The binder covers a mostly helical face of a HEPN domain-containing protein from Candidatus Woesearchaeota, where nonpolar side chains lie among lysines, glutamates and an arginine.

Target sequence: MKFENALQNELVKKVSVDKLRAKSLLKASQQAILTASKIPKTESTFKSIVRELYEGLRQCCEAIGFIKGYKFNSHDCIAAFLKEILAEDTTANKFDRYRKLRNGINYYGDDVSKETVNEALIEIPKLTRELTKYCGELK

Starting nanobody (VHH): QVQLQESGGGLVQAGGSLRLSCKASGILVSNYWMTWYRQAPGKERELVALIGPGGNTATVDSVKGRFTISRDNVQNTVYLEMNNLKPEDTAVYYCNAFGLFVLPEYWGQGTQVTVSS

A model of the two together, with the target as the first chain:
């Protein structure tokens, strides 16, 4: 999806820069990823761990959106934002993979392997840390 | 000031075991994502194991079942238990600490692990 088409279809809206909302979303992002690090890792919790990790990554991206003057109405266009507005191609591809993984869990009943949980526990905190370079003006 | 001090590296025969330690000062290991990386000669540095602030751990597939990361909050130390070592595990192993927002990232100086065939 092209970011211009997402704007035309109101999947994302141009808004005034909102640093207070961005700070709140970054706090929620950190709390979600911390929660994922606390949930005991068992077969019955694999889906919950992935959901919390994705929630945190998404909230970090939404915070950056508010810093750049965008509000997302759909997760579907966040990868386009990362790729086209931030020029973060690798991060955009990884975000979209985790968005599809979360959709599979929530809407199609997909199972999550221990290996997938391990990969997400390694990758999502690092992606979120790397993305905080766009949040320096909130200091 | 923050320091991460690795120890426990050395020369070991294939099939052997080592325990790496990363003692932290200036931070609490329980507040950070603590990570072990390794870098073999001519290769890019790669993550091998991670422990989150809440205690969840993860290892990469290449060391699955052989390496275990753990944490002692009283000693403020992170460990990497390495079993059934193979020559391809030969690398400098680095301890790393990172936070998600506004917290600095810290690196140790590394400890050499050499696995002879």
């Amino acid at each position: 999806m092209k970011f211009e088409n997402a704007l035309q279809n109101e999947l994302v809206k141009k808004v005034s820069v909102d640093k207070l909302r961005a700070k709140s979303l970054l706090k929620a992002s950190q709390q979600a990823i911390l929660t994922a690090s606390k949930i005991p890792k068992t077969e019955s919790t694999f889906k919950s761990i992935v959901r919390e990790l994705y929630e945190g990554l998404r909230q970090c991206c939404e915070a950056i959106g508010f810093i750049k003057g965008y509000k997302f109405n759909s997760h579907d266009c966040i990868a386009a934002f990362l790729k086209e507005i931030l020029a973060e191609d690798t991060t955009a591809n990884k975000f979209d993979r985790y968005r599809k993984l979360r959709n599979g869990i929530n809407y199609y009943g997909d199972d999550v392997s221990k290996e997938t949980v391990n990969e997400a526990l390694i990758e999502i905190p690092k992606l979120t840390r790397e993305l905080t370079k766009y949040c320096g003006e909130l200091k | 000031q923050v320091q991460l001090q690795e120890s426990g590296g050395g020369l070991v025969q294939a099939g052997g075991s080592l325990r790496l330690s990363c003692k932290a000062s200036g931070i609490l290991v329980s507040n950070y994502w603590m990570t072990w990386y390794r870098q073999a000669p001519g290769k890019e540095r790669e993550l091998v194991a991670l422990i989150g602030p809440g205690g969840n751990t993860a290892t990469v597939d290449s060391v699955k079942g052989r390496f275990t990361i753990s944490r002692d909050n009283v000693q403020n130390t992170v460990y990497l238990e390495m079993n059934n070592l193979k020559p391809e595990d030969t690398a400098v192993y680095y301890c790393n600490a990172f936070g998600l927002f506004v917290l600095p990232e810290y690196w140790g100086q590394g400890t050499q692990v050499t696995v002879s065939s």

Numbering runs sequentially along each chain and follows no antibody scheme. All structures and binding effects here are computed, not measured.

At the start, the binder's CDR2 runs along target S37, CDR1 rests against target I33 and P125, and CDR3 spreads between target L26 and R129. Every swap is in the binder and is made on the running best.

Variant 1 combines W33I in CDR1 with G52Q in CDR2. Predicted affinity decreases sharply. The tryptophan lies against target I33 and P125, while the glycine only grazes target S37. Isoleucine may underfill the first site or glutamine may crowd the second, but the model cannot place this variant reliably.

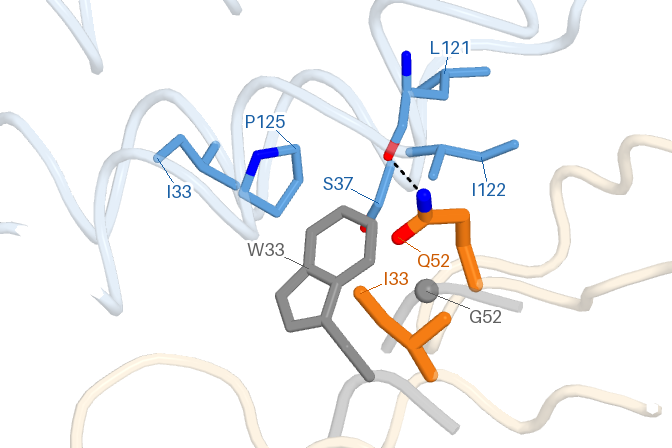
W33I and G52Q, with old side chains in gray, new ones in orange, and target I33, S37, L121, I122 and P125 in blue. Each close-up shows one of several predicted models, with close polar atoms joined by dashes; the text goes by what most predictions agree on, which may be fewer bonds.

Variant 2 makes G54R and T57D in CDR2. The modelled interaction gets much weaker. The original residues form backbone hydrogen bonds to target S37 and K41, respectively, and no dependable pose remains after the swaps. Side chains influence backbone shape, so either could pull the loop out of line.

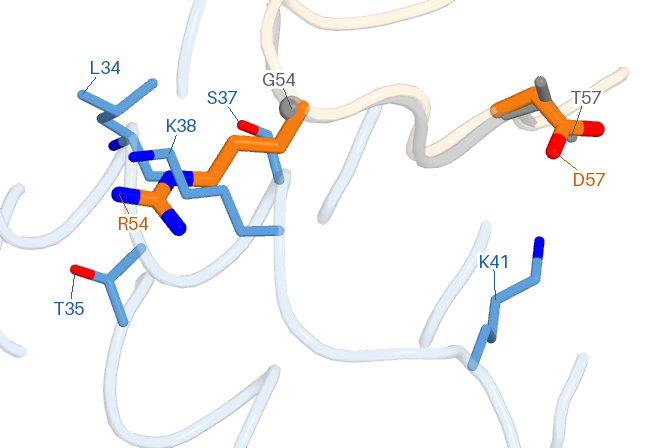
G54R and T57D, laid onto the earlier pose near target L34, S37, K38 and K41.

Variant 3 pairs G54H with L103V in CDR3. By the model, it is far less likely to bind. Beforehand, the backbones of binder G54 and L103 bond to target S37 and R129; afterward, the contacts are uncertain. Histidine may not tolerate the glycine's backbone angles, although valine could also be responsible.

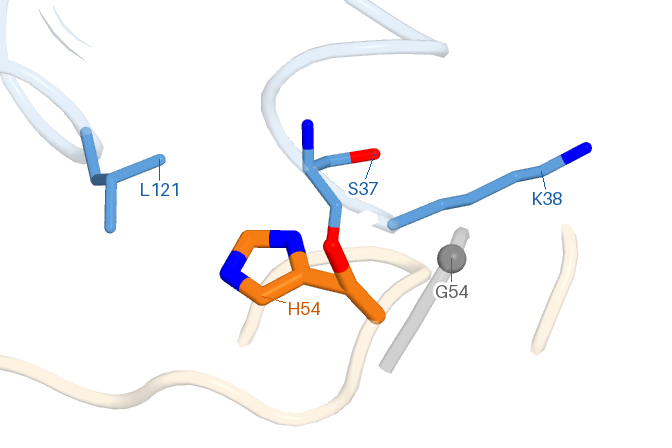
G54H beside target S37, K38 and L121.

Variant 4 introduces G99K and P104E in CDR3, and predicted affinity falls steeply. The glycine's backbone bonds to target R129, which the proline just brushes. Replacing both a flexible residue and a rigid one may reshape the loop, though there is no trustworthy pose to check.

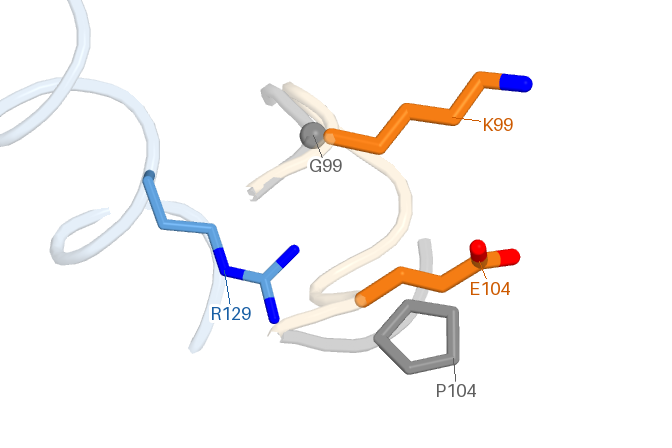
G99K and P104E, overlaid on the earlier pose with target R129.

Variant 5 carries G54Q and the CDR3 swap L100I. The modelled interaction weakens greatly. Binder L100 normally nestles among target I33, P125 and Q30, and G54 bonds to target S37, but the variant finds no settled position. Losing G54, as in variants 2 and 3, is a plausible cause, yet that swap always comes with another.

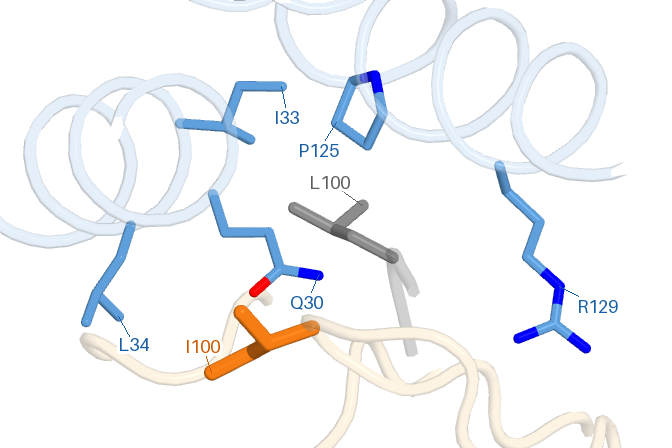
L100I on the earlier pose, among target Q30, I33, L34, P125 and R129.

Variant 6 combines S30K in CDR1 with N56I in CDR2. Predicted affinity increases. Binder position 56 gives up hydrogen bonds to the backbone of target A36 and I39, keeps its contacts with S37 and L121, and now also leans on K41 and I49. Elsewhere, binder A58 reaches target L121, and the backbone bond to target R129 passes from binder L103 to V102. Neither residue at binder position 30 makes lasting contact, so better nonpolar packing at 56 is the likelier explanation, though it is not isolated. Both swaps enter the running best.

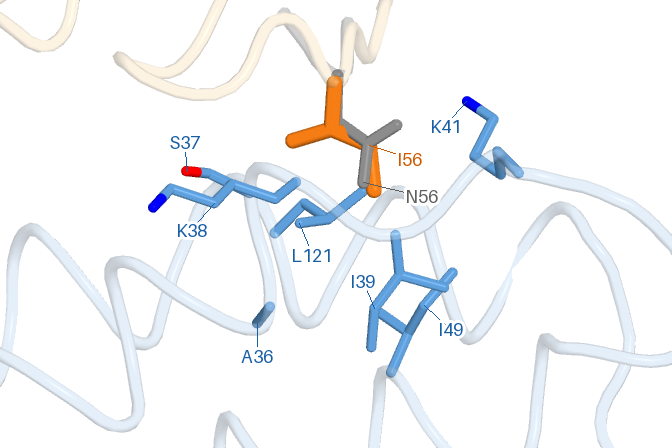
N56I with target A36, S37, I39, K41, I49 and L121.

Variant 7 makes E105Q in CDR3. The model rates it much less likely to bind. The glutamate forms a salt bridge with target K126, whereas the glutamine variant cannot be placed with confidence. The side chains are similar in size, which suggests that the negative charge matters beside this basic patch.

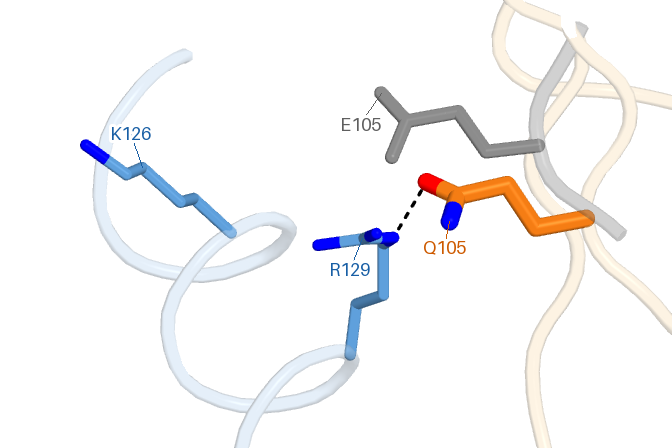
E105Q near target K126 and R129.

Variant 8 brings G55H and I56N to CDR2, and the modelled interaction becomes far weaker. In the running best, both positions bond backbone to backbone with target S37, and the isoleucine adds nonpolar packing. The new arrangement is unresolved. Restoring asparagine probably forfeits some packing, while histidine may distort the turn.

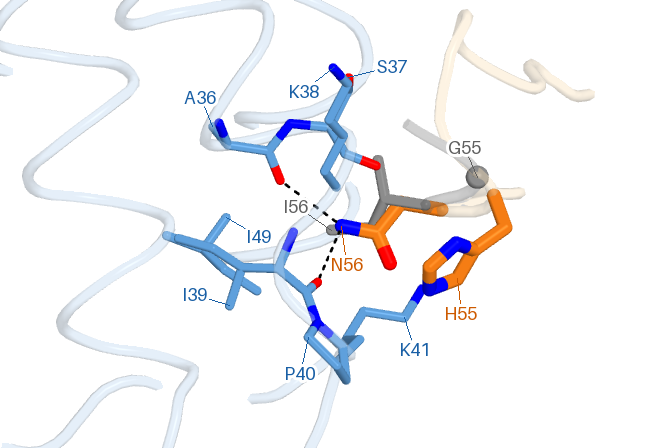
G55H and I56N alongside target A36, S37, I39, K41 and I49.

Variant 9 joins G55P with L100D. There is a large decrease in predicted affinity. Binder G55 bonds to the backbone of target S37 and L100 covers target I33 and P125, but neither replacement has reliable contacts. Proline lacks a backbone NH, and aspartate is costly to bury against nonpolar residues, so either could explain the loss.

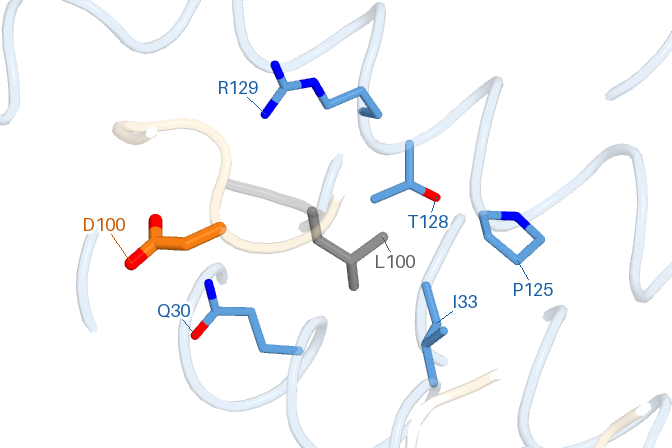
L100D, laid onto the earlier pose with target Q30, I33, P125, T128 and R129.

Variant 10 makes W33V and the CDR3 swap F98P. Binding is far less likely, by the model. The tryptophan contacts target I33, S37 and P125, and the phenylalanine lies over target P125, K126 and R129. Removing both aromatic side chains probably strips packing from the middle of the site, and no convincing pose emerges.

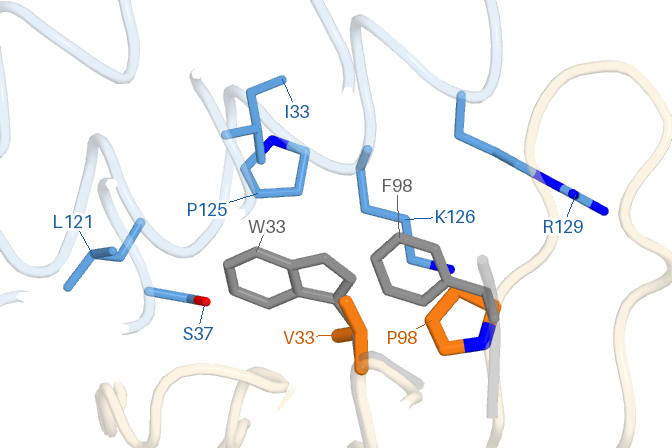
W33V and F98P on the earlier pose, facing target I33, S37, P125, K126 and R129.

Variant 11 makes V102T in CDR3. Predicted affinity is essentially unchanged. The valine's backbone hydrogen bond to target R129 gives way to a glancing contact. Threonine has nearly the same shape, and that bond appears dispensable. The running best keeps valine.

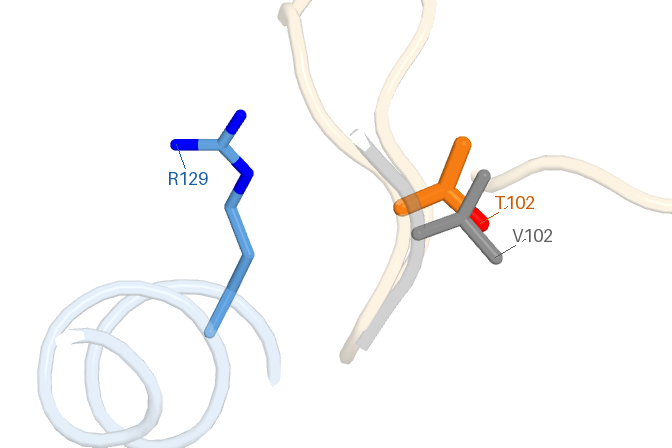
V102T next to target R129.

Variant 12 makes G99K alone, and the modelled interaction gets stronger. The glycine's backbone bond to target R129 disappears, and the lysine only skims that residue. Binder L100 trades target Q30 for T128 and R129, while binder F101 gains target S29, so the benefit may come from a resettled CDR3. The contrast with variant 4 casts suspicion on P104E, although that variant also lacks S30K and N56I. G99K is carried forward.

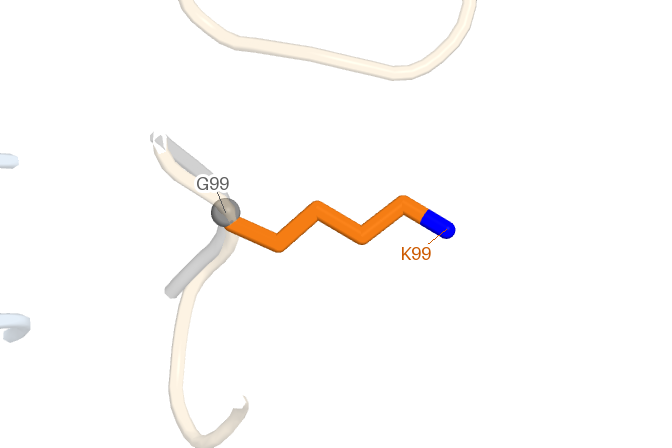
G99K, with no target residue close enough to be drawn.

Variant 13 pairs P53T in CDR2 with F98W. Predicted affinity drops sharply. The proline rests on target L34 and the phenylalanine on target P125 and R129; where their replacements sit is unclear. Threonine may loosen the CDR2 turn, or tryptophan may be too bulky for its site.

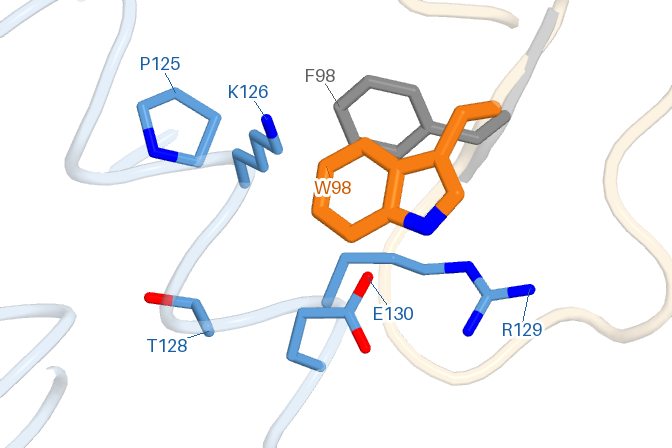
F98W, overlaid on the earlier pose near target P125, K126, T128 and R129.

Variant 14 combines W33F and P104Y. By the model, it is more likely to bind. The smaller ring at binder position 33 keeps target P125 but lets go of I33 and S37. Binder position 104 stays marginal, brushing target E137 instead of R129. Meanwhile, binder L103 gains packing against target T132 and K133, binder L100 exchanges target R129 for Q30, and binder F101 loses target T132. The swapped residues' own contacts do not explain the gain, which may reflect a better-seated CDR3. Both swaps are kept, and neither can be credited alone.

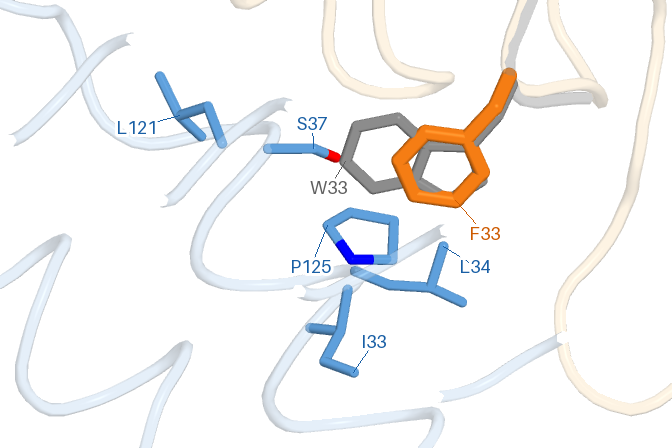
W33F with target I33, L34, S37, L121 and P125.

Variant 15 makes I56R. The modelled interaction is much weaker. Isoleucine fits among target S37, K41, I49 and L121, while the arginine variant has no well-defined pose. A long, positive side chain probably suits this partly nonpolar pocket poorly, especially beside a lysine.

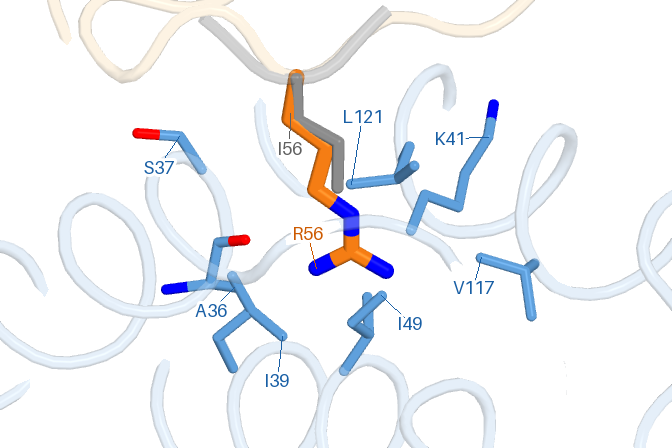
I56R on the earlier pose, surrounded by target S37, I39, K41, I49 and L121.

The overall best is variant 14, which carries S30K, W33F, N56I, G99K and P104Y. Its predicted affinity is far higher than the starting design's, and its interface is modelled with confidence.

Final sequence: QVQLQESGGGLVQAGGSLRLSCKASGILVKNYFMTWYRQAPGKERELVALIGPGGITATVDSVKGRFTISRDNVQNTVYLEMNNLKPEDTAVYYCNAFKLFVLYEYWGQGTQVTVSS

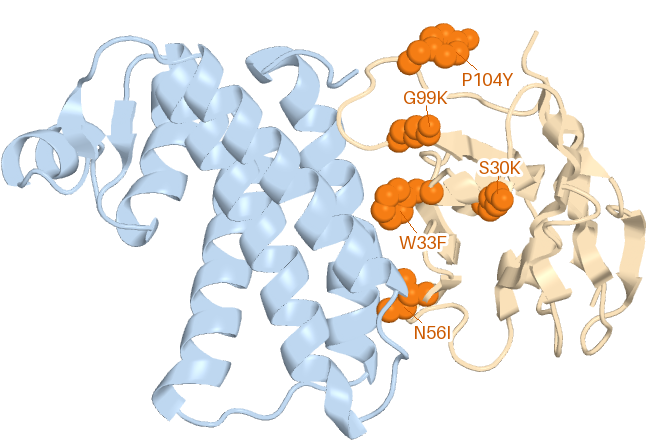
The final complex, with the target in pale blue, the binder in pale orange, and side chains that differ from the start as orange spheres.

Against this target, the predictions favor nonpolar packing bordered by complementary charges. Binder F33, F98 and L100 gather around target P125, while binder F101 lies against target L26, C60, C135 and L138, and binder L103 against target T132 and K133. Binder L47, L50 and A58 cover target I122. CDR2 supplies backbone hydrogen bonds to target S37 and K41, and fares best with glycines at 54 and 55 and a branched hydrophobic residue at 56. At the edges, an acidic residue at binder position 105 pairs with target K126 and R129, and binder K64 pairs with target E115. Lysine is favored at binder position 99, apparently indirectly, and 102 accepts valine or threonine.

The clearest things to avoid, by the model, are neutralizing binder E105 and placing arginine at 56. Paired swaps argue more tentatively against replacing the binder's CDR2 glycines or P53, removing the aromatic ring at 33, departing from F98 or L100, and putting an acidic side chain at 57 or 104.